Side-chain swaps in a nanobody against a bacterial enoyl-CoA hydratase

An isoleucine in a phenylalanine-rich loop marked the site on this target, a bacterial enoyl-CoA hydratase. The starting nanobody reached that residue with all three CDRs, and its CDR3 also met a neighboring helix. All structures and binding effects here were computed, not measured, and could be mistaken.

Target sequence: MTRFDSYRDAFPNARLTRKPNGVLEIALHTEGGKLVFNGHTHEQFVDLFHAVGEDRETRVVVLTGTGDAFMDAISPEGFDFFSPLGYDKILREGRKVLTNILDVEVPMITALYCCTANMRC

Starting nanobody: QVQLVETGGGLVQAGGSLRLSCATSGFVSFLYISGWYRQAPGKERELVASIFSHGKILYADSVKGRFTISRDNAKNTISLEMNSLKPDDTAVYYCNIIIFFIFMRQNWGQGTQVTVSS

Backbone model:
Amino acid sequence: MTRFDSYRDAFPNARLTRKPNGVLEIALHTEGGKLVFNGHTHEQFVDLFHAVGEDRETRVVVLTGTGDAFMDAISPEGFDFFSPLGYDKILREGRKVLTNILDVEVPMITALYCCTANMRC
Amino acid sequence: QVQLVETGGGLVQAGGSLRLSCATSGFVSFLYISGWYRQAPGKERELVASIFSHGKILYADSVKGRFTISRDNAKNTISLEMNSLKPDDTAVYYCNIIIFFIFMRQNWGQGTQVTVSS
């Protein structure tokens, strides 16, 4: 049982593949297709990048989307934009995602330049 | 950097209409949420209406049926058409953009005053 085995299947919107050479591939998806970003994925990515940062066997992270776009849409499900507590959660999670990404102490390569959601390269 | 400039506020009689406009600049190539918020004296800033990346729209219950939010990506403009205005709609109205990709970031305009007289 590797550290990767402890979290490999924990994230419904992230397909994780570990290669023998220490490369971790993270493919973001919604039900196997293009990612629909919403409040559920926003919260989920906090824990995803925490788990990735705690995995000291990883040497390089490759972050990509699924299909022909990195992210298809941003959708309101899982967000609460009508209360102060909902906004506090969004802001707190955003800071934690950023911190957790920065705590991934290996190179991270993303396909953001050519396949960012619904935008042409 | 993202810049947001609101226009269209003013004084209007109850039952009247106003159209707010928000010119956006310095923003291309990201998915974002566009919105209008308002803040009355002594109250918290609250969401009035928002547009999500592929067209889903949210309205506060208090404005549903009276206000219409729209976005013109060719003109980089976010608009709020306000009809059947009530004195309770009196507030400073703010344009807002939320960007989620690299990190969540809110971007605000300076606000425009809307005053609805009885």
């Amino acid at each position: 049982m590797t550290r990767f085995d402890s979290y490999r299947d924990a994230f419904p919107n992230a397909r994780l593949t570990r290669k023998p050479n220490g490369v971790l591939e993270i493919a973001l998806h919604t039900e196997g297709g293009k990612l629909v970003f919403n409040g559920h994925t926003h919260e989920q990515f906090v824990d995803l990048f925490h788990a990735v940062g705690e995995d000291r066997e990883t040497r390089v992270v490759v972050l990509t989307g699924t299909g022909d776009a990195f992210m298809d849409a941003i959708s309101p499900e899982g967000f609460d934009f009508f209360s102060p507590l909902g906004y506090d959660k969004i802001l707190r999670e955003g800071r934690k995602v950023l911190t957790n990404i920065l705590d991934v102490e290996v190179p991270m390569i993303t396909a953001l330049y050519c396949c960012t959601a619904n935008m042409r390269c | 950097q993202v810049q947001l400039v609101e226009t269209g506020g003013g004084l209007v009689q109850a039952g009247g209409s106003l159209r707010l406009s928000c010119a956006t600049s310095g923003f291309v190539s990201f998915l974002y949420i566009s919105g209008w918020y308002r803040q009355a004296p002594g109250k918290e800033r609250e969401l009035v209406a928002s547009i999500f990346s592929h067209g889903k729209i949210l309205y506060a219950d208090s404005v549903k049926g009276r206000f219409t939010i729209s976005r013109d990506n060719a003109k980089n403009t976010i608009s709020l058409e306000m009809n059947s205005l009530k004195p309770d709609d009196t507030a400073v109205y703010y344009c807002n953009i939320i960007i989620f990709f690299i990190f969540m970031r809110q971007n605000w305009g300076q606000g425009t005053q809307v005053t609805v007289s009885s």

Positions were numbered sequentially along each chain, not by an antibody scheme. Every swap was in the binder, and each mutant was built on and compared with the reference, the best design up to then.

L to N at position 31 was predicted to be favorable for binding. The leucine, in CDR1, had lain against target M71, A73 and I74, whereas the asparagine touched only I74. Fewer contacts did not explain a gain, though a small polar group may have suited the loop's backbone better. This mutant became the reference.

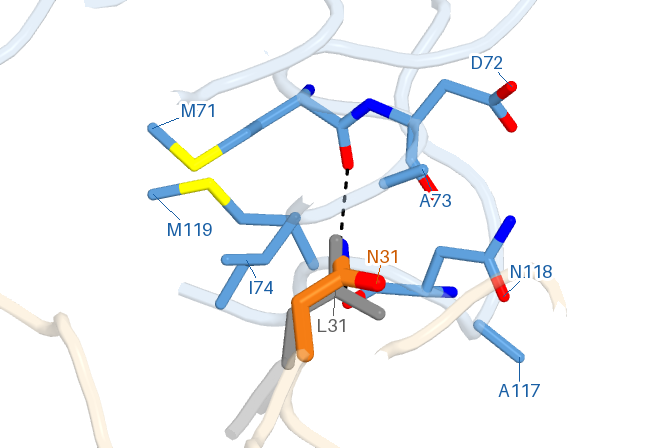
L to N at position 31 near target M71, A73 and I74, with the old side chain gray, the new one orange and target residues blue. Throughout, dashed lines are the polar contacts of just the one model drawn; a bond that most other predictions lack is treated as absent in the text.

Together, N to F at position 31, H to N at 54 and M to I at 104 made the nanobody a poorer predicted binder than the reference. F31 reached target M71, A73 and I74. In CDR2, N54 left target A73 for I74 and S75, forming a main-chain hydrogen bond with I74. In CDR3, I104 kept target I90 but traded L91 for G94. The hydrogen bond to target Y87 also passed from binder Y37 to Q106. No single swap could be blamed, and none was kept.

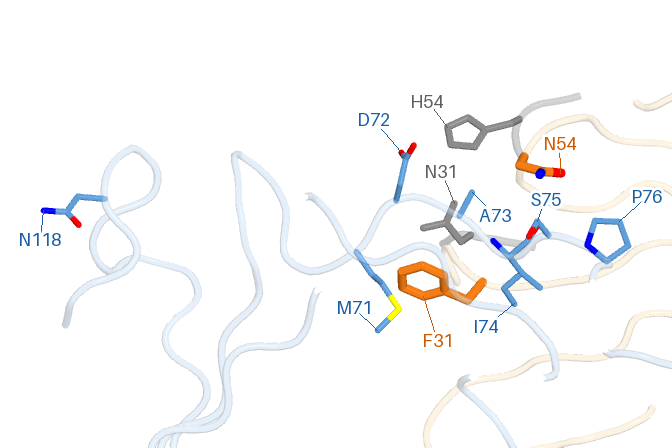
N to F at position 31 and H to N at 54, beside target M71 through P76.

When I to M at position 33, H to G at 54 and I to L at 98 were introduced, predicted binding declined sharply. The old residues had touched target I74, A73 and, faintly, F81, respectively. The mutant could not be placed reliably on the target, so the cause stayed unresolved and the reference stood.

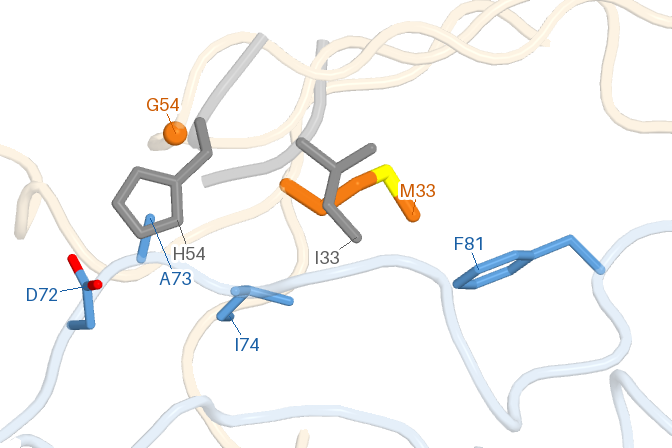
H to G at position 54 and I to M at 33, with target A73, I74 and F81.

F to R at position 30, H to N at 54 and Q to E at 106 were jointly predicted to enhance affinity. R30 only grazed target N118, where the phenylalanine had made no consistent contact. N54 again bonded to target I74 through its main chain and rested on I74 and S75. Q106 had scarcely reached target Y87, but E106 lay against Y87 and L91 and took over the hydrogen bond from binder Y37. A carboxylate is a good acceptor for a tyrosine hydroxyl, which may have helped, although the credit could not be divided. All three swaps entered the reference.

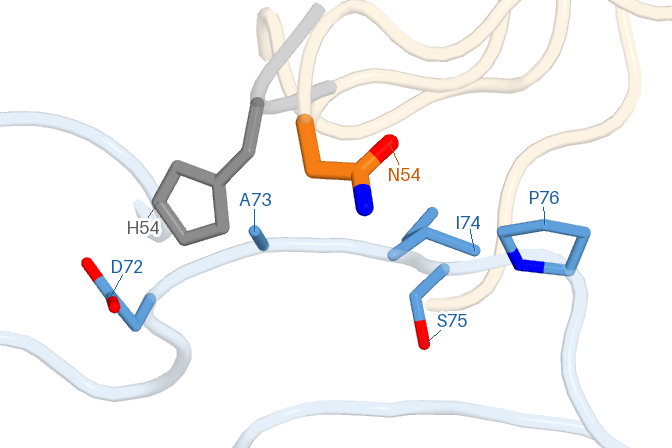
H to N at position 54, alongside target A73, I74 and S75.

Predicted binding after N to F at position 31, this time alone, was weaker. In the current reference, N31 touched target M71 and I74 and hydrogen-bonded to the M71 backbone. Phenylalanine added contact with A73 but could not make that bond. Since asparagine had now outperformed both leucine and phenylalanine, polarity seemed to matter more here than hydrophobic coverage. N31 stayed.

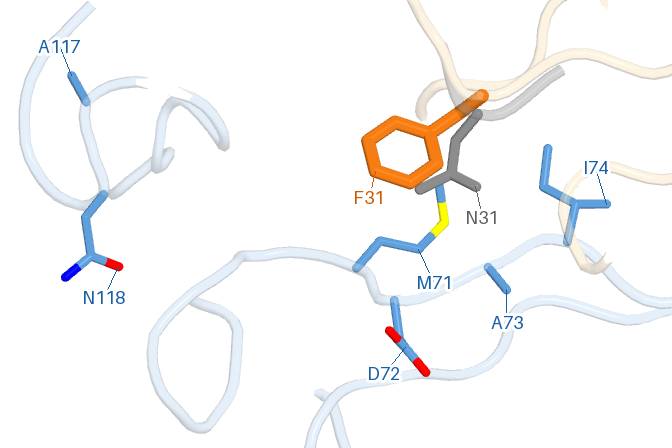
N to F at position 31, next to target M71, A73 and I74.

The pairing of Y to N at position 32 with E to L at 106 was computed to be unfavorable for binding. Either residue at 32 just brushed target I74. L106 gave up the glutamate's hold on target Y87 and L91, and the binder shifted, rearranging its CDR3 contacts. Losing the hydrogen bond was a plausible cause, but the other swap could have contributed. Neither was retained.

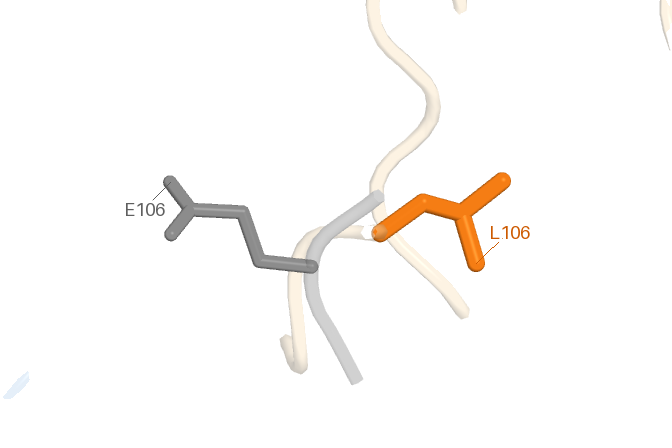
E to L at position 106, with the old binder overlaid on the new pose and no target residue near enough to draw.

Relative to the reference, S to T at position 53 with I to V at 102 gave a poorer predicted binder. T53 preserved the serine's hydrogen bonds to the backbone of target I74 and added packing there. I102 had sat among target L63, F70 and I101, while valine, one carbon smaller, made no lasting contact. Binder I33 also lost target F81. An underfilled hydrophobic pocket seemed the likelier problem, and the pair was dropped.

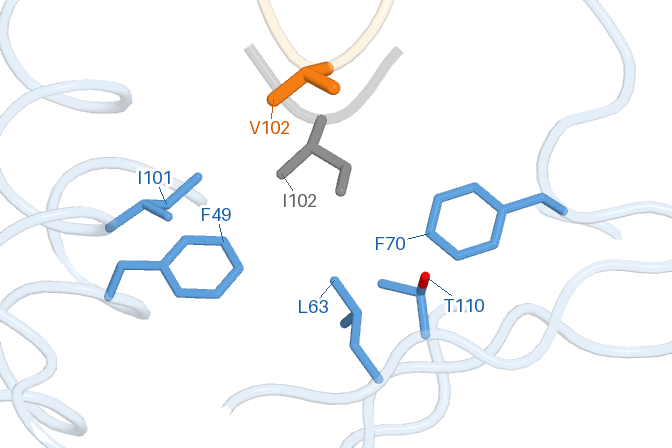
I to V at position 102, among target L63, F70 and I101.

When F to Q at position 52 was introduced, modelled binding fell steeply. This CDR2 ring had spanned target I74, S75, P76, F79 and F81, and with glutamine no dependable complex emerged. A flexible polar side chain probably could not replace a broad, flat face against proline and aromatic rings. F52 remained.

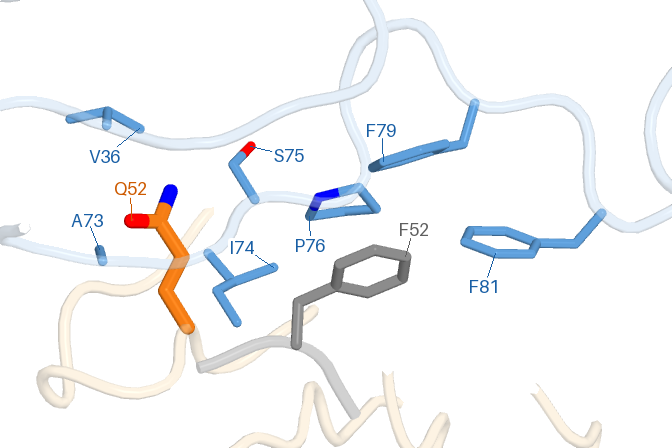
F to Q at position 52, facing target I74, S75, P76, F79 and F81.

L to K at position 58 combined with F to Y at 100 was predicted to be strongly affinity-reducing. L58 had rested on target F82, and F100 on F37, H42, I74 and F79. The mutant's placement was uncertain. Both swaps brought polar groups to largely hydrophobic surfaces, so either might have been responsible, and both were discarded.

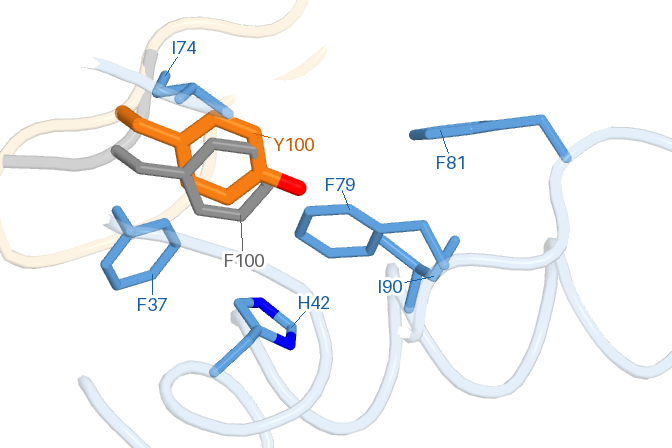
F to Y at position 100, with target F37, H42, I74 and F79.

Binding after N to A at position 54 and F to S at 100 was expected to be weaker. A54 kept the main-chain bond to target I74, which needs no particular side chain, but packed only against S75. S100 lost all the ring's contacts, and the binder moved, separating its N31, I33 and Y37 from target I74, F81 and Y87, respectively. Removing the ring probably mattered more, though this was not isolated. The reference was unchanged.

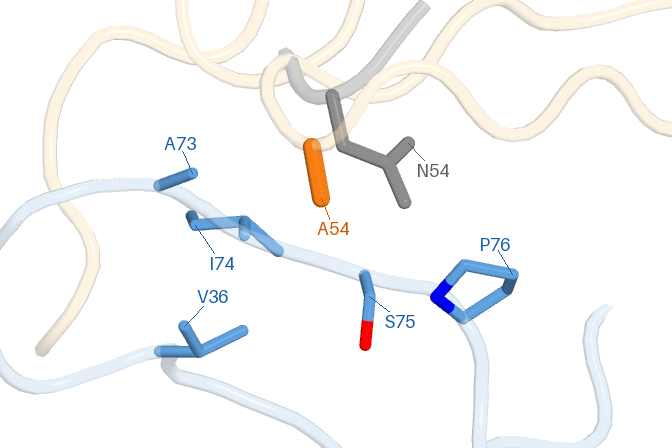
N to A at position 54, near target I74 and S75.

N to F at position 54 was highly unfavorable for predicted binding. Asparagine had fitted closely against target I74 and S75, whereas the mutant yielded no trustworthy pose. Histidine had been accommodated earlier, so the larger, more hydrophobic ring may have disturbed this close approach of the two backbones. N54 was kept.

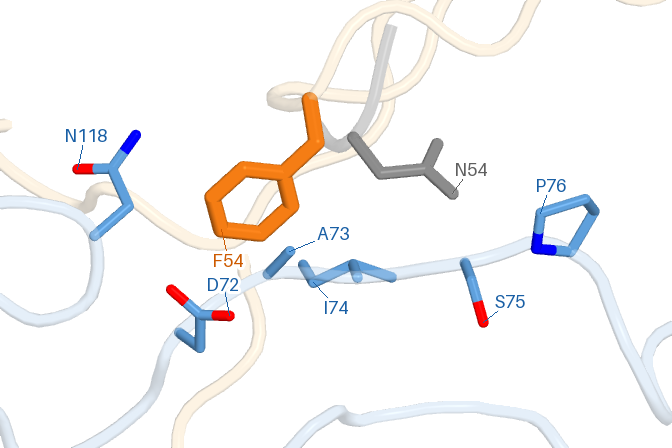
N to F at position 54, overlaid on the earlier design's pose beside target A73 through P76.

K to Q at position 56 with I to L at 102 made the nanobody a better predicted binder. Q56, in CDR2, stayed on target P76 but gave up the lysine's salt bridge to E77. L102 met the same target residues as isoleucine, L63, F70 and I101, and binder F103 gained contact with target V97. Leucine's different branching may have seated CDR3 better, but neither swap was tested alone. This mutant became the reference, with its F100 now against target F37, F45 and M71.

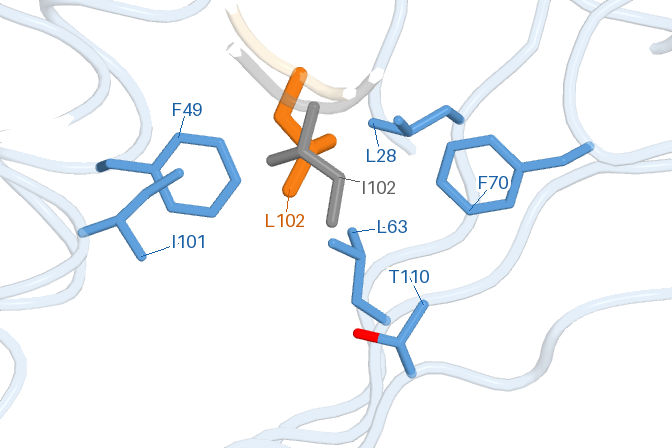
I to L at position 102, surrounded by target L63, F70 and I101.

Once F to L at position 52, F to M at 100 and M to S at 104 were introduced, computed binding dropped greatly. The swaps removed both rings from their target patches and shortened the side chain that had touched target I90. No reliable structure resulted. Lost hydrophobic packing was a reasonable guess, but it could not be traced to one position, and the mutant was set aside.

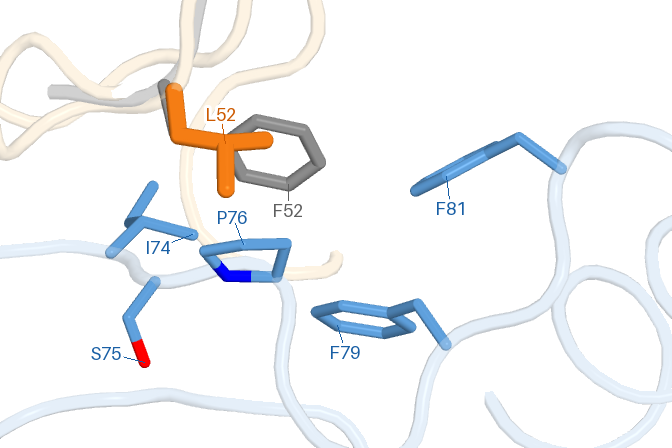
F to L at position 52, overlaid on the earlier design's pose with target I74, P76, F79 and F81.

F to L at position 100 was predicted to reduce affinity. Leucine kept target F37 but exchanged F45 and M71 for I74 and F79. Despite some new CDR3 contacts, binder N31 lost its hydrogen bond to target M71, and L102 lost target F70. Hydrophobicity alone was apparently insufficient, and the ring's size and shape may have helped position other side chains. F100 stayed.

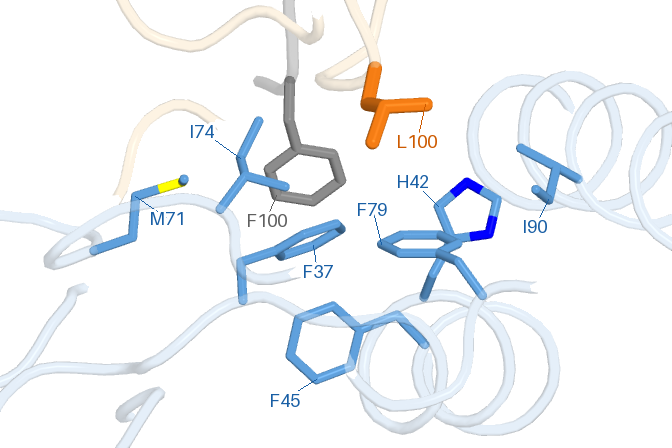
L in place of F at position 100, amid target F37, F45, M71, I74 and F79.

Modelled binding after I to F at position 33 and L to N at 58 was much weaker. I33 had bridged target I74 and F81, and L58 had covered F82. The mutant found no well-defined position on the target. Crowding at 33 or lost nonpolar contact at 58 could have accounted for this, and neither swap was adopted.

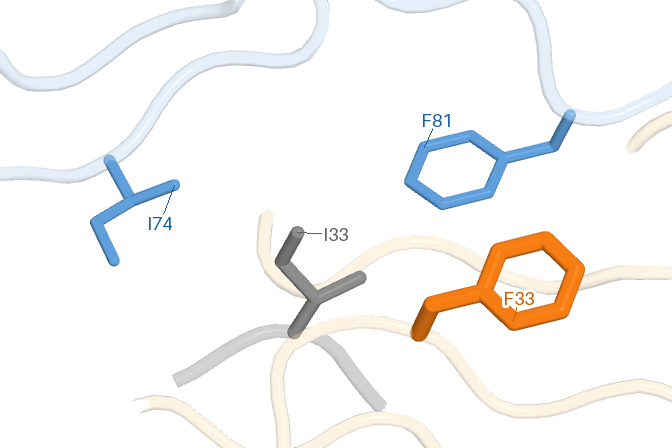
I to F at position 33, by target I74 and F81.

Q to L at position 56 was predicted to be very unfavorable for binding. Both side chains touched target P76, so the contacts did not explain the drop. Lysine and glutamine had each been tolerated, suggesting that this spot near the acidic target E77 preferred a polar tip. Q56 was retained.

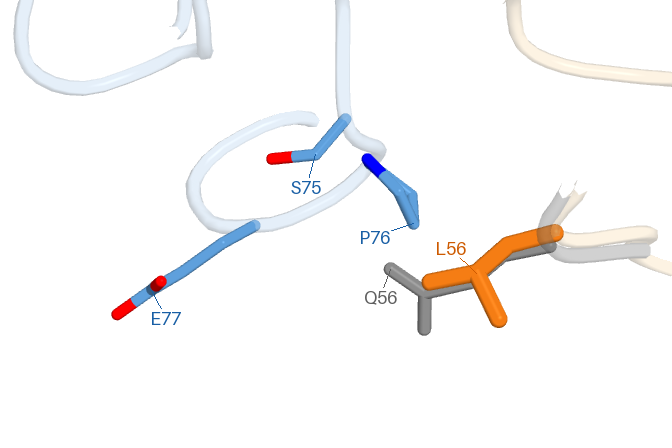
Q to L at position 56, next to target S75, P76 and E77.

The best design overall carried R30, N31, N54, Q56, L102 and E106. Its predicted binding was far better than the start's, and its interface was modelled with confidence.

Final nanobody: QVQLVETGGGLVQAGGSLRLSCATSGFVSRNYISGWYRQAPGKERELVASIFSNGQILYADSVKGRFTISRDNAKNTISLEMNSLKPDDTAVYYCNIIIFFLFMRENWGQGTQVTVSS

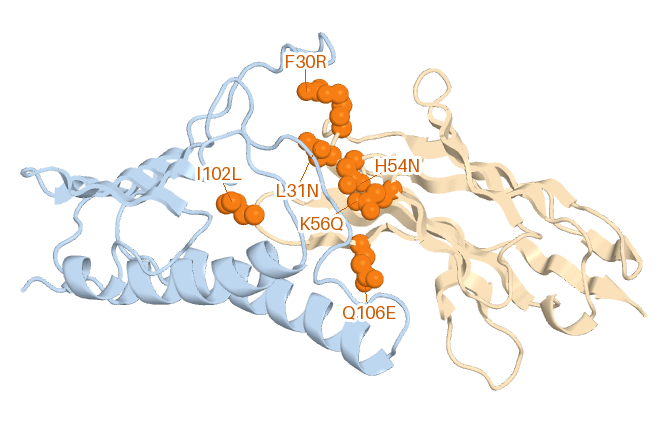
The final complex, with the target pale blue, the binder pale orange and side chains differing from the start as orange spheres.

For this target, the predictions favored a hydrophobic core with polar edges. The core needed phenylalanine at binder position 52, over target I74 through F81, and at 100, against target F37, F45 and M71. The better designs also held leucine or isoleucine at 102 in the pocket of target L63, F70 and I101, along with I33 and L58 on target F81 and F82, although those positions were only changed in combination.

At the edges, the predictions favored binder N31 by the target M71 backbone, compact S53 and N54 along the I74 backbone, and a polar residue at 56. E106 facing target Y87 had support only from combined swaps. The clearest things to avoid were replacing either core phenylalanine, putting a large hydrophobic side chain at 31 or 54, and putting leucine at 56.